The target is a bacterial glutaredoxin domain-containing protein.

Target sequence: MRKILNETKITPKAQESMASFYAPIIVEIEQAIQSNEWVVIGMAHNPPVKNARKLLKERNIKYKYIEHGNYFNGWKLRLAIKLWSGWPTFPQVFHNGILVGGSSDLKAYLASK

Starting minibinder: SEEAVEAFARAVVKMSDEELEALAGRMLKLSPEEKREFVEAMKGYLGEEDGAEIEFLIRHMHEYDPEDMEEILGDLRKAFREKLASQ

Folding the sequences together gives this model.
Amino acid sequence: MRKILNETKITPKAQESMASFYAPIIVEIEQAIQSNEWVVIGMAHNPPVKNARKLLKERNIKYKYIEHGNYFNGWKLRLAIKLWSGWPTFPQVFHNGILVGGSSDLKAYLASK
Amino acid sequence: SEEAVEAFARAVVKMSDEELEALAGRMLKLSPEEKREFVEAMKGYLGEEDGAEIEFLIRHMHEYDPEDMEEILGDLRKAFREKLASQ
Repeated sequence: MRKILNETKITPKAQESMASFYAPIIVEIEQAIQSNEWVVIGMAHNPPVKNARKLLKERNIKYKYIEHGNYFNGWKLRLAIKLWSGWPTFPQVFHNGILVGGSSDLKAYLASK
Repeated sequence: SEEAVEAFARAVVKMSDEELEALAGRMLKLSPEEKREFVEAMKGYLGEEDGAEIEFLIRHMHEYDPEDMEEILGDLRKAFREKLASQ
């Protein structure tokens, strides 16, 4: 498991700042992954995101797509998503609320099913 | 340089879609050093503290279709328009 800073090593004020960083977006994402079998979180005009969506579409798999920004904006919002999930790139693909990974992980995941 | 990046930005915002397509082709041929210089210039000019997506783009753009690159450059043109309008 990736190490994360223990909460006993974070001041209460810093914890509040961390918790508020794009909190409404994180809440929406948490709700989406709990209420949809498949969720793809991505960004505009990103070929790996297009590939992940194509992999699901080819198998007639219904999925919820959540898009934030592009290569030249939305960097902080996407940082909040990376900090929340621990996954450092896009897409971030979820199945039954469980992080599968990016496009290549999705391909392997679908091949094993 | 900062002056060169701003001149580039002013040129890009005036480009037609056809001119962006031509630029996409030229960018796909950039040397590793030219790509690195581009990444650093974009981070400096656009004011981004986390350029991981730009670095990822540059590292993998040789794998992209020209159409994908044209779409990405359209987003760059929009970002430049917004930056220049804020001045």

All structures and binding effects here are computed, not measured.

## Variant 1: position 60

The change p.His60Leu replaces a binder histidine that has no consistent target contact. There is reason to expect much weaker binding than from the starting design, our first incumbent. No reliable complex emerges, and the contacts do not explain why.

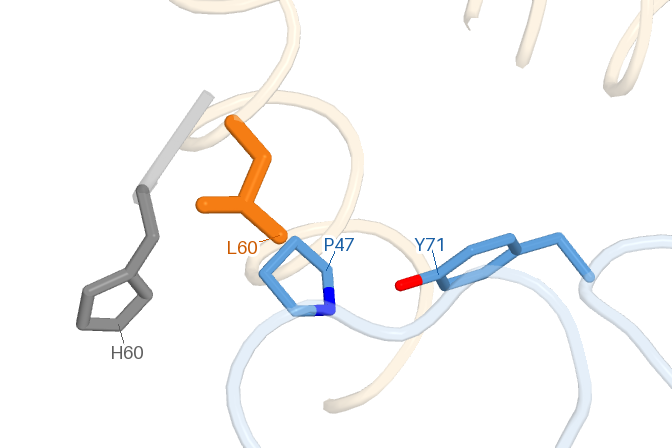
Binder p.His60Leu near target Pro47 and Tyr71, with the old side chain gray, the new one orange and target residues blue. Each close-up shows one of several predicted models, with close polar atoms joined by dashes; the text counts only contacts that most of the models share.

## Variant 2: positions 50, 54, 68 and 75

This variant combines p.Asp50His, p.Ile54Gln, p.Asp68Tyr and p.Asp75Glu. Binder Asp50 grazes target Trp75, Leu79 and Lys82, while Ile54 rests against target Phe72 and Trp75. Binder Asp68 touches target Pro47 and salt-bridges Lys50; Asp75 hydrogen-bonds to target His45 and touches Asn70 and Phe72.

I read the prediction as a large loss for binding. The placement becomes uncertain, and no single change can be blamed.

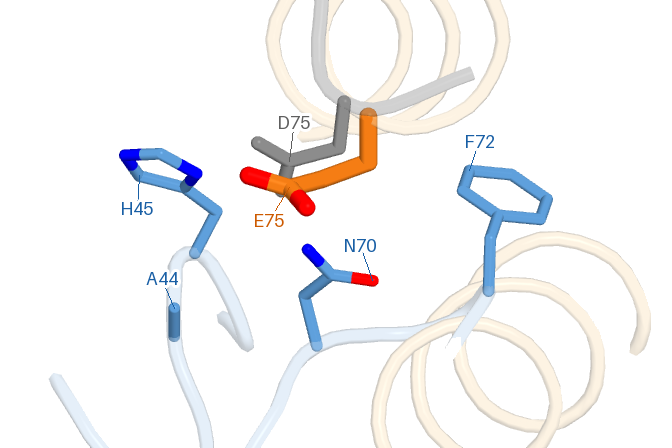
Binder p.Asp75Glu, overlaid on the earlier pose, near target Ala44, His45, Asn70 and Phe72.

## Variant 3: position 50

Alone, p.Asp50Gln removes the charge that grazes target Trp75. Predicted binding is about equal to the incumbent's, so the incumbent stays. The glutamine lies against target Phe72 and Trp75, but binder Leu46 and Glu53 lose packing, perhaps cancelling the benefit.

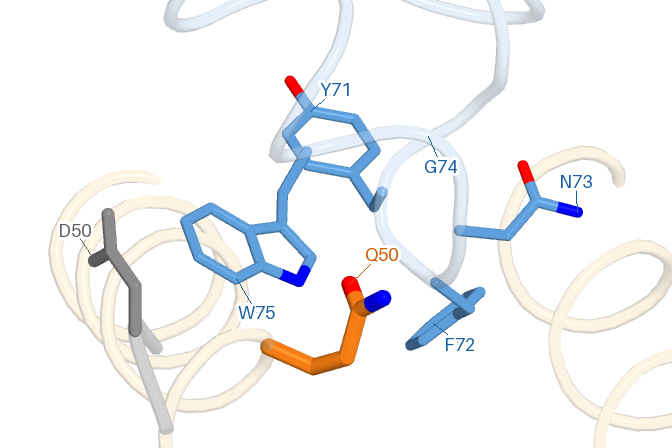
Binder p.Asp50Gln near target Tyr71 through Trp75.

## Variant 4: position 64

With p.Tyr64Trp, the binder replaces a loop residue that touches target Pro47 and hydrogen-bonds to Tyr71. The model produces much weaker binding and no dependable pose. Tryptophan is bulkier and lacks the hydroxyl; either could matter.

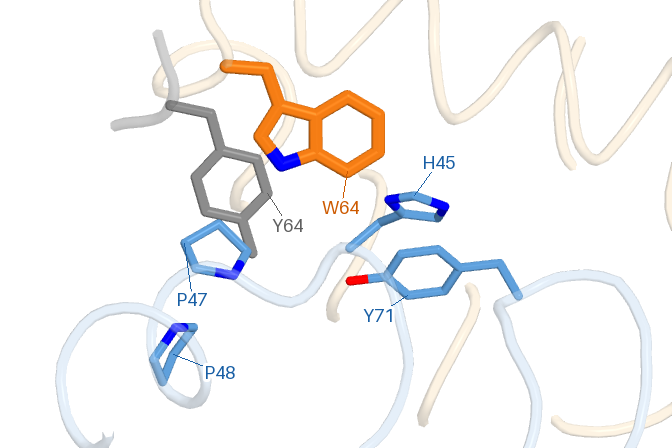
Binder p.Tyr64Trp near target His45, Pro47, Pro48 and Tyr71.

## Variant 5: position 72

The change p.Ile72Phe enlarges a binder residue nestled against target Tyr71 and Phe72. There is reason to expect weaker binding. The new ring meets target His45 and Phe72, while binder Tyr64 loses its hydrogen bond to target Tyr71. Extra bulk probably shifts the fit.

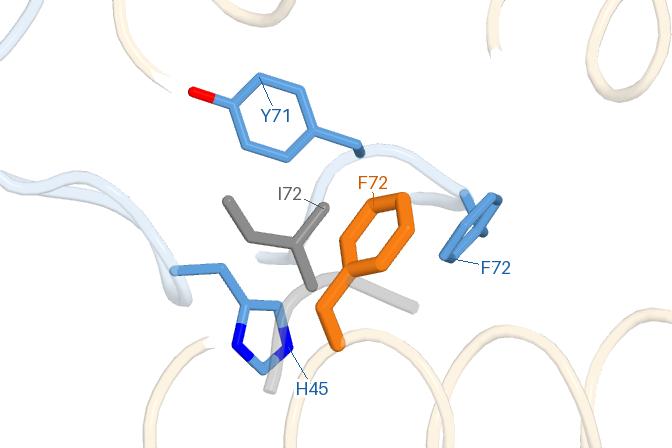
Binder p.Ile72Phe near target His45, Tyr71 and Phe72.

## Variant 6: position 27

In binder helix 2, p.Met27Tyr alters a residue with no regular target contact. The prediction is a large loss for binding. No convincing complex forms; the contacts offer no explanation, though the ring might disturb the binder's fold.

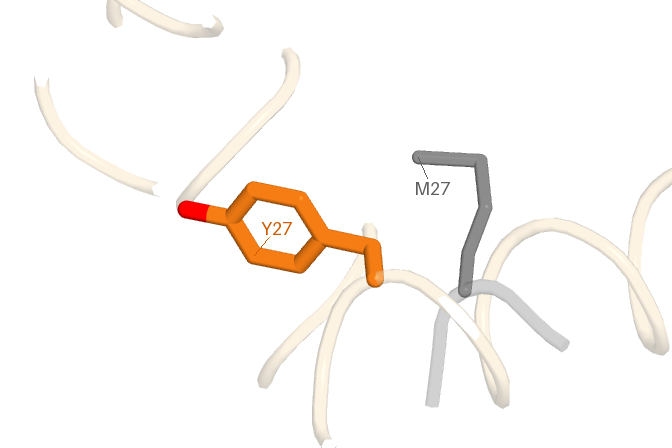
Binder p.Met27Tyr, overlaid on the earlier pose, with no target residue close enough to draw.

## Variant 7: position 72

The change p.Ile72Ala shrinks the binder side chain touching target Tyr71 and Phe72. Predicted binding is far worse than the incumbent's, with no settled pose. Together with the phenylalanine result, this suggests the site needs a medium-sized hydrophobic group.

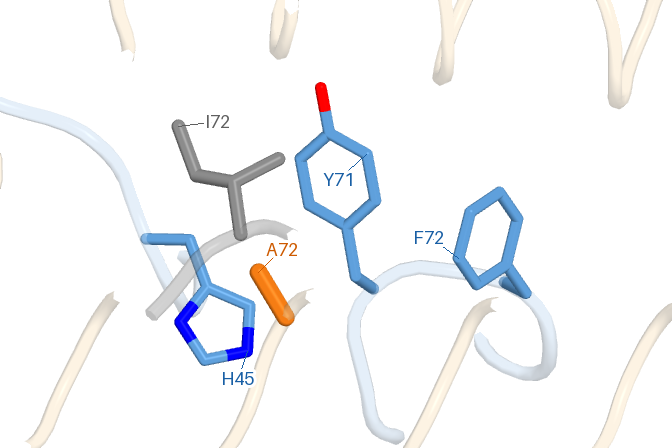
Binder p.Ile72Ala near target His45, Tyr71 and Phe72.

## Variant 8: position 50

Here p.Asp50Ala trims the binder aspartate beside target Trp75 to a methyl group. It produces tighter predicted binding and becomes the incumbent. Binder Ala50 and Glu53 now both touch target Trp75. Losing the charge cannot be the whole story, since glutamine made no difference; small size may let the helix settle against the ring.

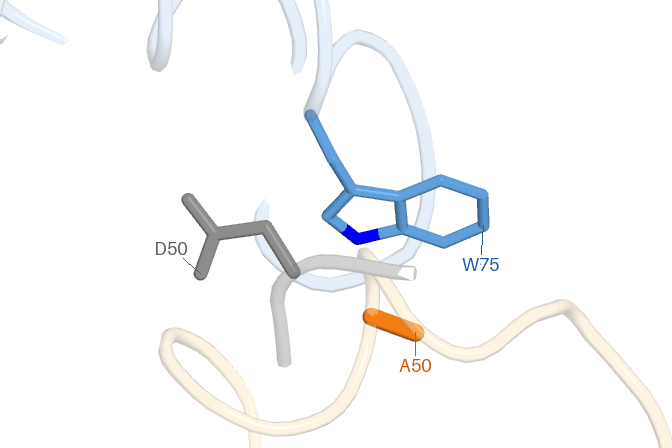
Binder p.Asp50Ala near target Trp75.

## Variant 9: position 75

The change p.Asp75Ser shortens a binder residue that, in the starting design, hydrogen-bonds to target His45 and touches Asn70 and Phe72. There is reason to expect much weaker binding. The model cannot place the binder reliably; serine may lack the reach or charge this spot needs.

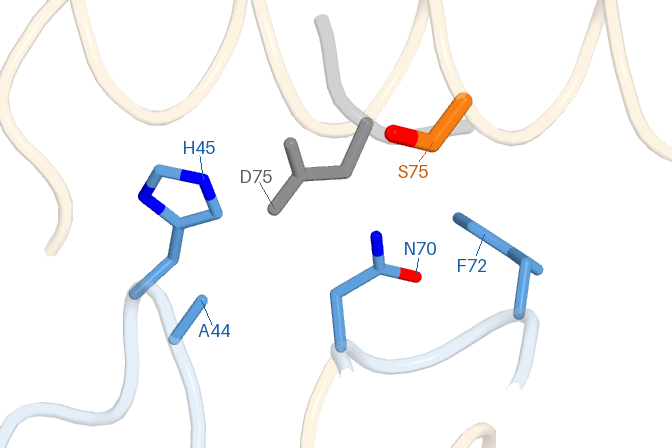
Binder p.Asp75Ser near target Ala44, His45, Asn70 and Phe72.

## Variant 10: positions 21, 50, 53 and 80

This variant combines p.Glu21Lys, p.Ala50Lys, p.Glu53Asp and p.Phe80Leu. Binder Ala50 and Glu53 touch target Trp75, and Glu53 salt-bridges target Arg78 and Lys82. Binder Glu21 and Phe80 make no lasting contact.

I read this as a large predicted loss. The new Lys50 touches target Phe72, while Asp53 meets target Tyr71 and keeps only the Arg78 bridge. Lysine near a positive target patch may be unfavorable, but no change is isolated.

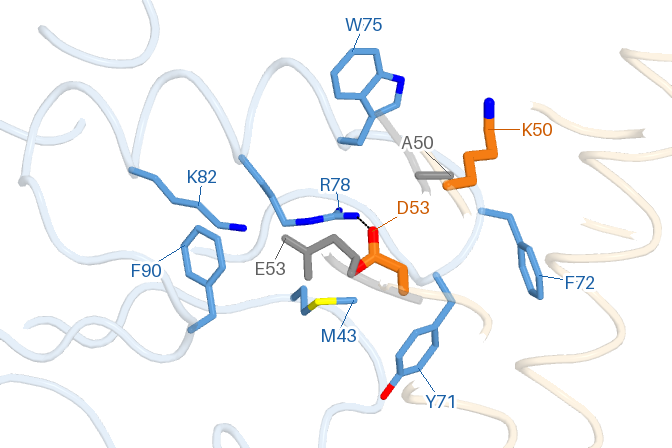
Binder p.Glu53Asp and p.Ala50Lys near target Tyr71, Phe72, Trp75, Arg78 and Lys82.

## Variant 11: position 68

The change p.Asp68Glu lengthens the binder acid that touches target Pro47 and pairs with Lys50. Predicted binding is better than the incumbent's, and this variant takes over. Glu68 keeps the salt bridge and adds a hydrogen bond to target His45. The extra methylene probably lets it serve both partners.

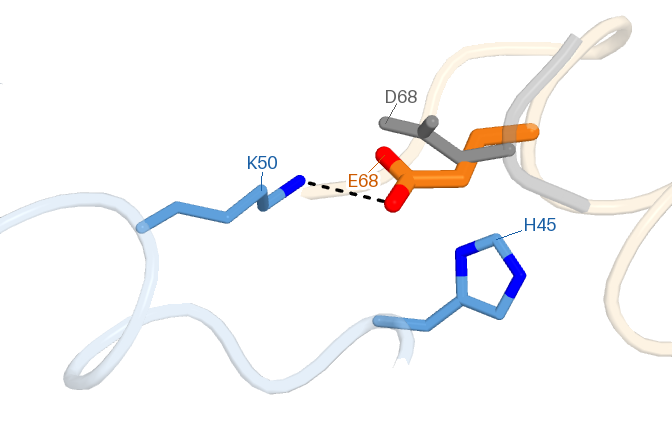
Binder p.Asp68Glu near target His45 and Lys50.

## Variant 12: position 54

With p.Ile54Val, the binder residue resting on target Phe72 loses one carbon. This produces tighter predicted binding and is carried forward. Valine keeps the contact, and binder Ile72 regains target Tyr71, suggesting that less bulk lets the helices sit closer.

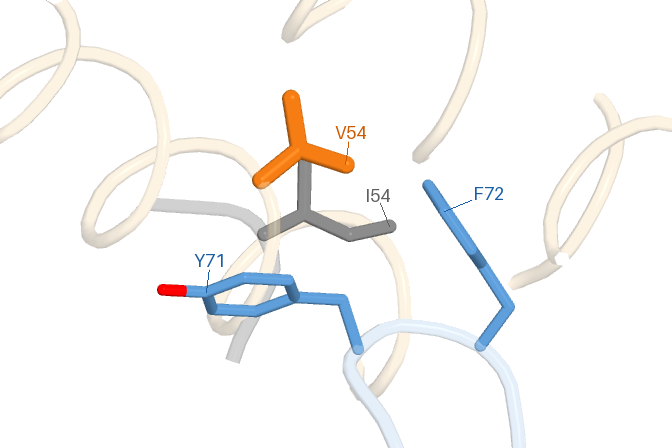
Binder p.Ile54Val near target Tyr71 and Phe72.

## Variant 13: position 60

The change p.His60Leu returns, with binder His60 now touching target Pro47. There is reason to expect much weaker binding. Leucine also touches the proline, but binder Glu63 loses it, and Glu68 loses its hydrogen bond to target His45. Both leucine results suggest that histidine's shape or polarity supports the surrounding structure.

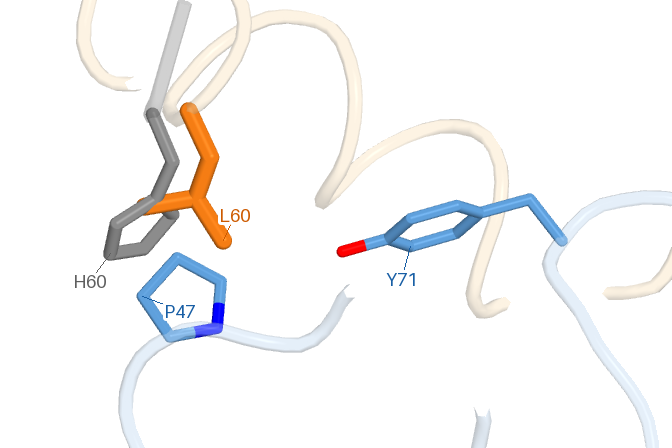
Binder p.His60Leu near target Pro47 and Tyr71.

## Variant 14: positions 50, 53, 56 and 74

This variant combines p.Ala50Gln, p.Glu53Asp, p.Phe56Glu and p.Gly74Ala. In the incumbent, Ala50 grazes target Tyr71, Glu53 touches that ring and salt-bridges Arg78, and Phe56 lies against target Pro48 and Tyr71. Binder Gly74 has no consistent contact.

I read the set as a predicted gain, and it becomes the incumbent. Binder Gln50 hydrogen-bonds to the target backbone at Tyr71, Asn73, Gly74 and Trp75. Binder Asp53 keeps its predecessor's partners, Glu56 hydrogen-bonds to target Asn46, and Ala74 stays clear. An amide suits exposed backbone because it both donates and accepts hydrogen bonds. Still, glutamine alone was neutral earlier, so the credit belongs to the combination.

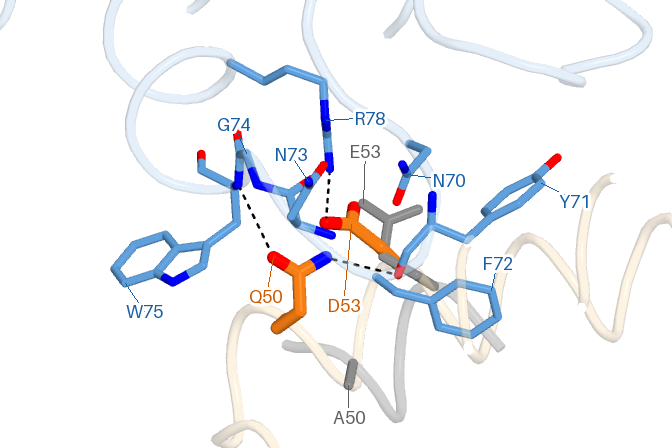
Binder p.Ala50Gln and p.Glu53Asp near target Asn70 through Trp75, and Arg78.

## Variant 15: position 46

The change p.Leu46Val shortens a binder helix 3 residue touching target Phe72. Predicted binding is far worse than the incumbent's. Valine appears too short to reach the ring, and binder Gln50 also loses its hydrogen bond to the target's Asn73 backbone.

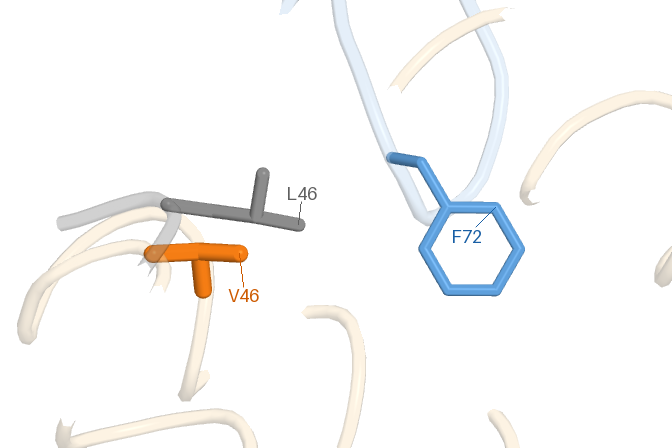
Binder p.Leu46Val near target Phe72.

## Variant 16: position 68

The change p.Glu68Ala removes the binder carboxylate linking target His45 and Lys50. It produces much weaker predicted binding. Alanine holds neither partner, and binder Glu56 loses its hydrogen bond to target Asn46. Binder Asp75 picks up target His45, apparently without compensating.

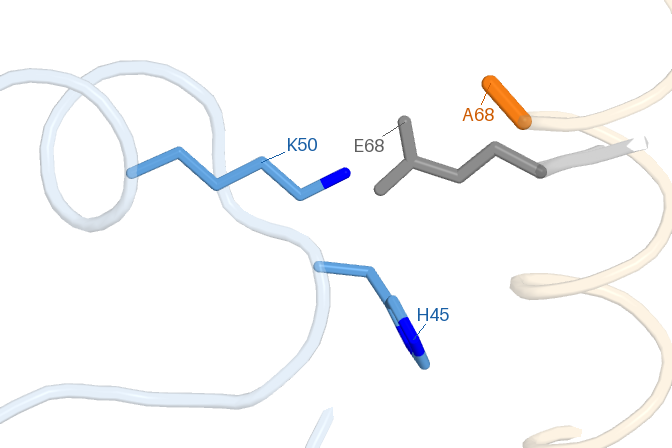
Binder p.Glu68Ala near target His45 and Lys50.

## What the target wants

The best design is variant 14, predicted to bind far better than the start. It carries p.Asp50Gln, p.Glu53Asp, p.Ile54Val, p.Phe56Glu, p.Asp68Glu and p.Gly74Ala.

Final minibinder: SEEAVEAFARAVVKMSDEELEALAGRMLKLSPEEKREFVEAMKGYLGEEQGADVEELIRHMHEYDPEEMEEILADLRKAFREKLASQ

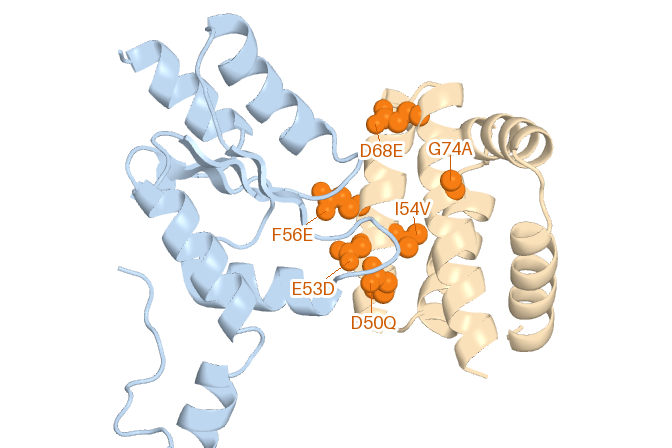
The final complex, with the target pale blue, the binder pale orange and changed side chains as orange spheres.

The predictions favor closely sized aliphatic side chains around target Phe72: binder Leu46, Val54 and Ile72, supported by the untested Leu57 and Leu76. Near target Pro47, they favor keeping binder His60 and Tyr64.

Around this core, they favor a long acid at binder position 68 to reach target His45 and Lys50, and aspartate at 75 beside target Asn70 and Phe72. Binder Gln50 against the target backbone, Asp53 against Arg78 and Glu56 against Asn46 are favored as a set, together with Ala74.

The predictions argue against shortening binder Leu46, Glu68, Ile72 or Asp75, against larger side chains at 64 or 72, and against leucine at 60. They also disfavor tyrosine at 27, a reminder that positions away from the interface can matter.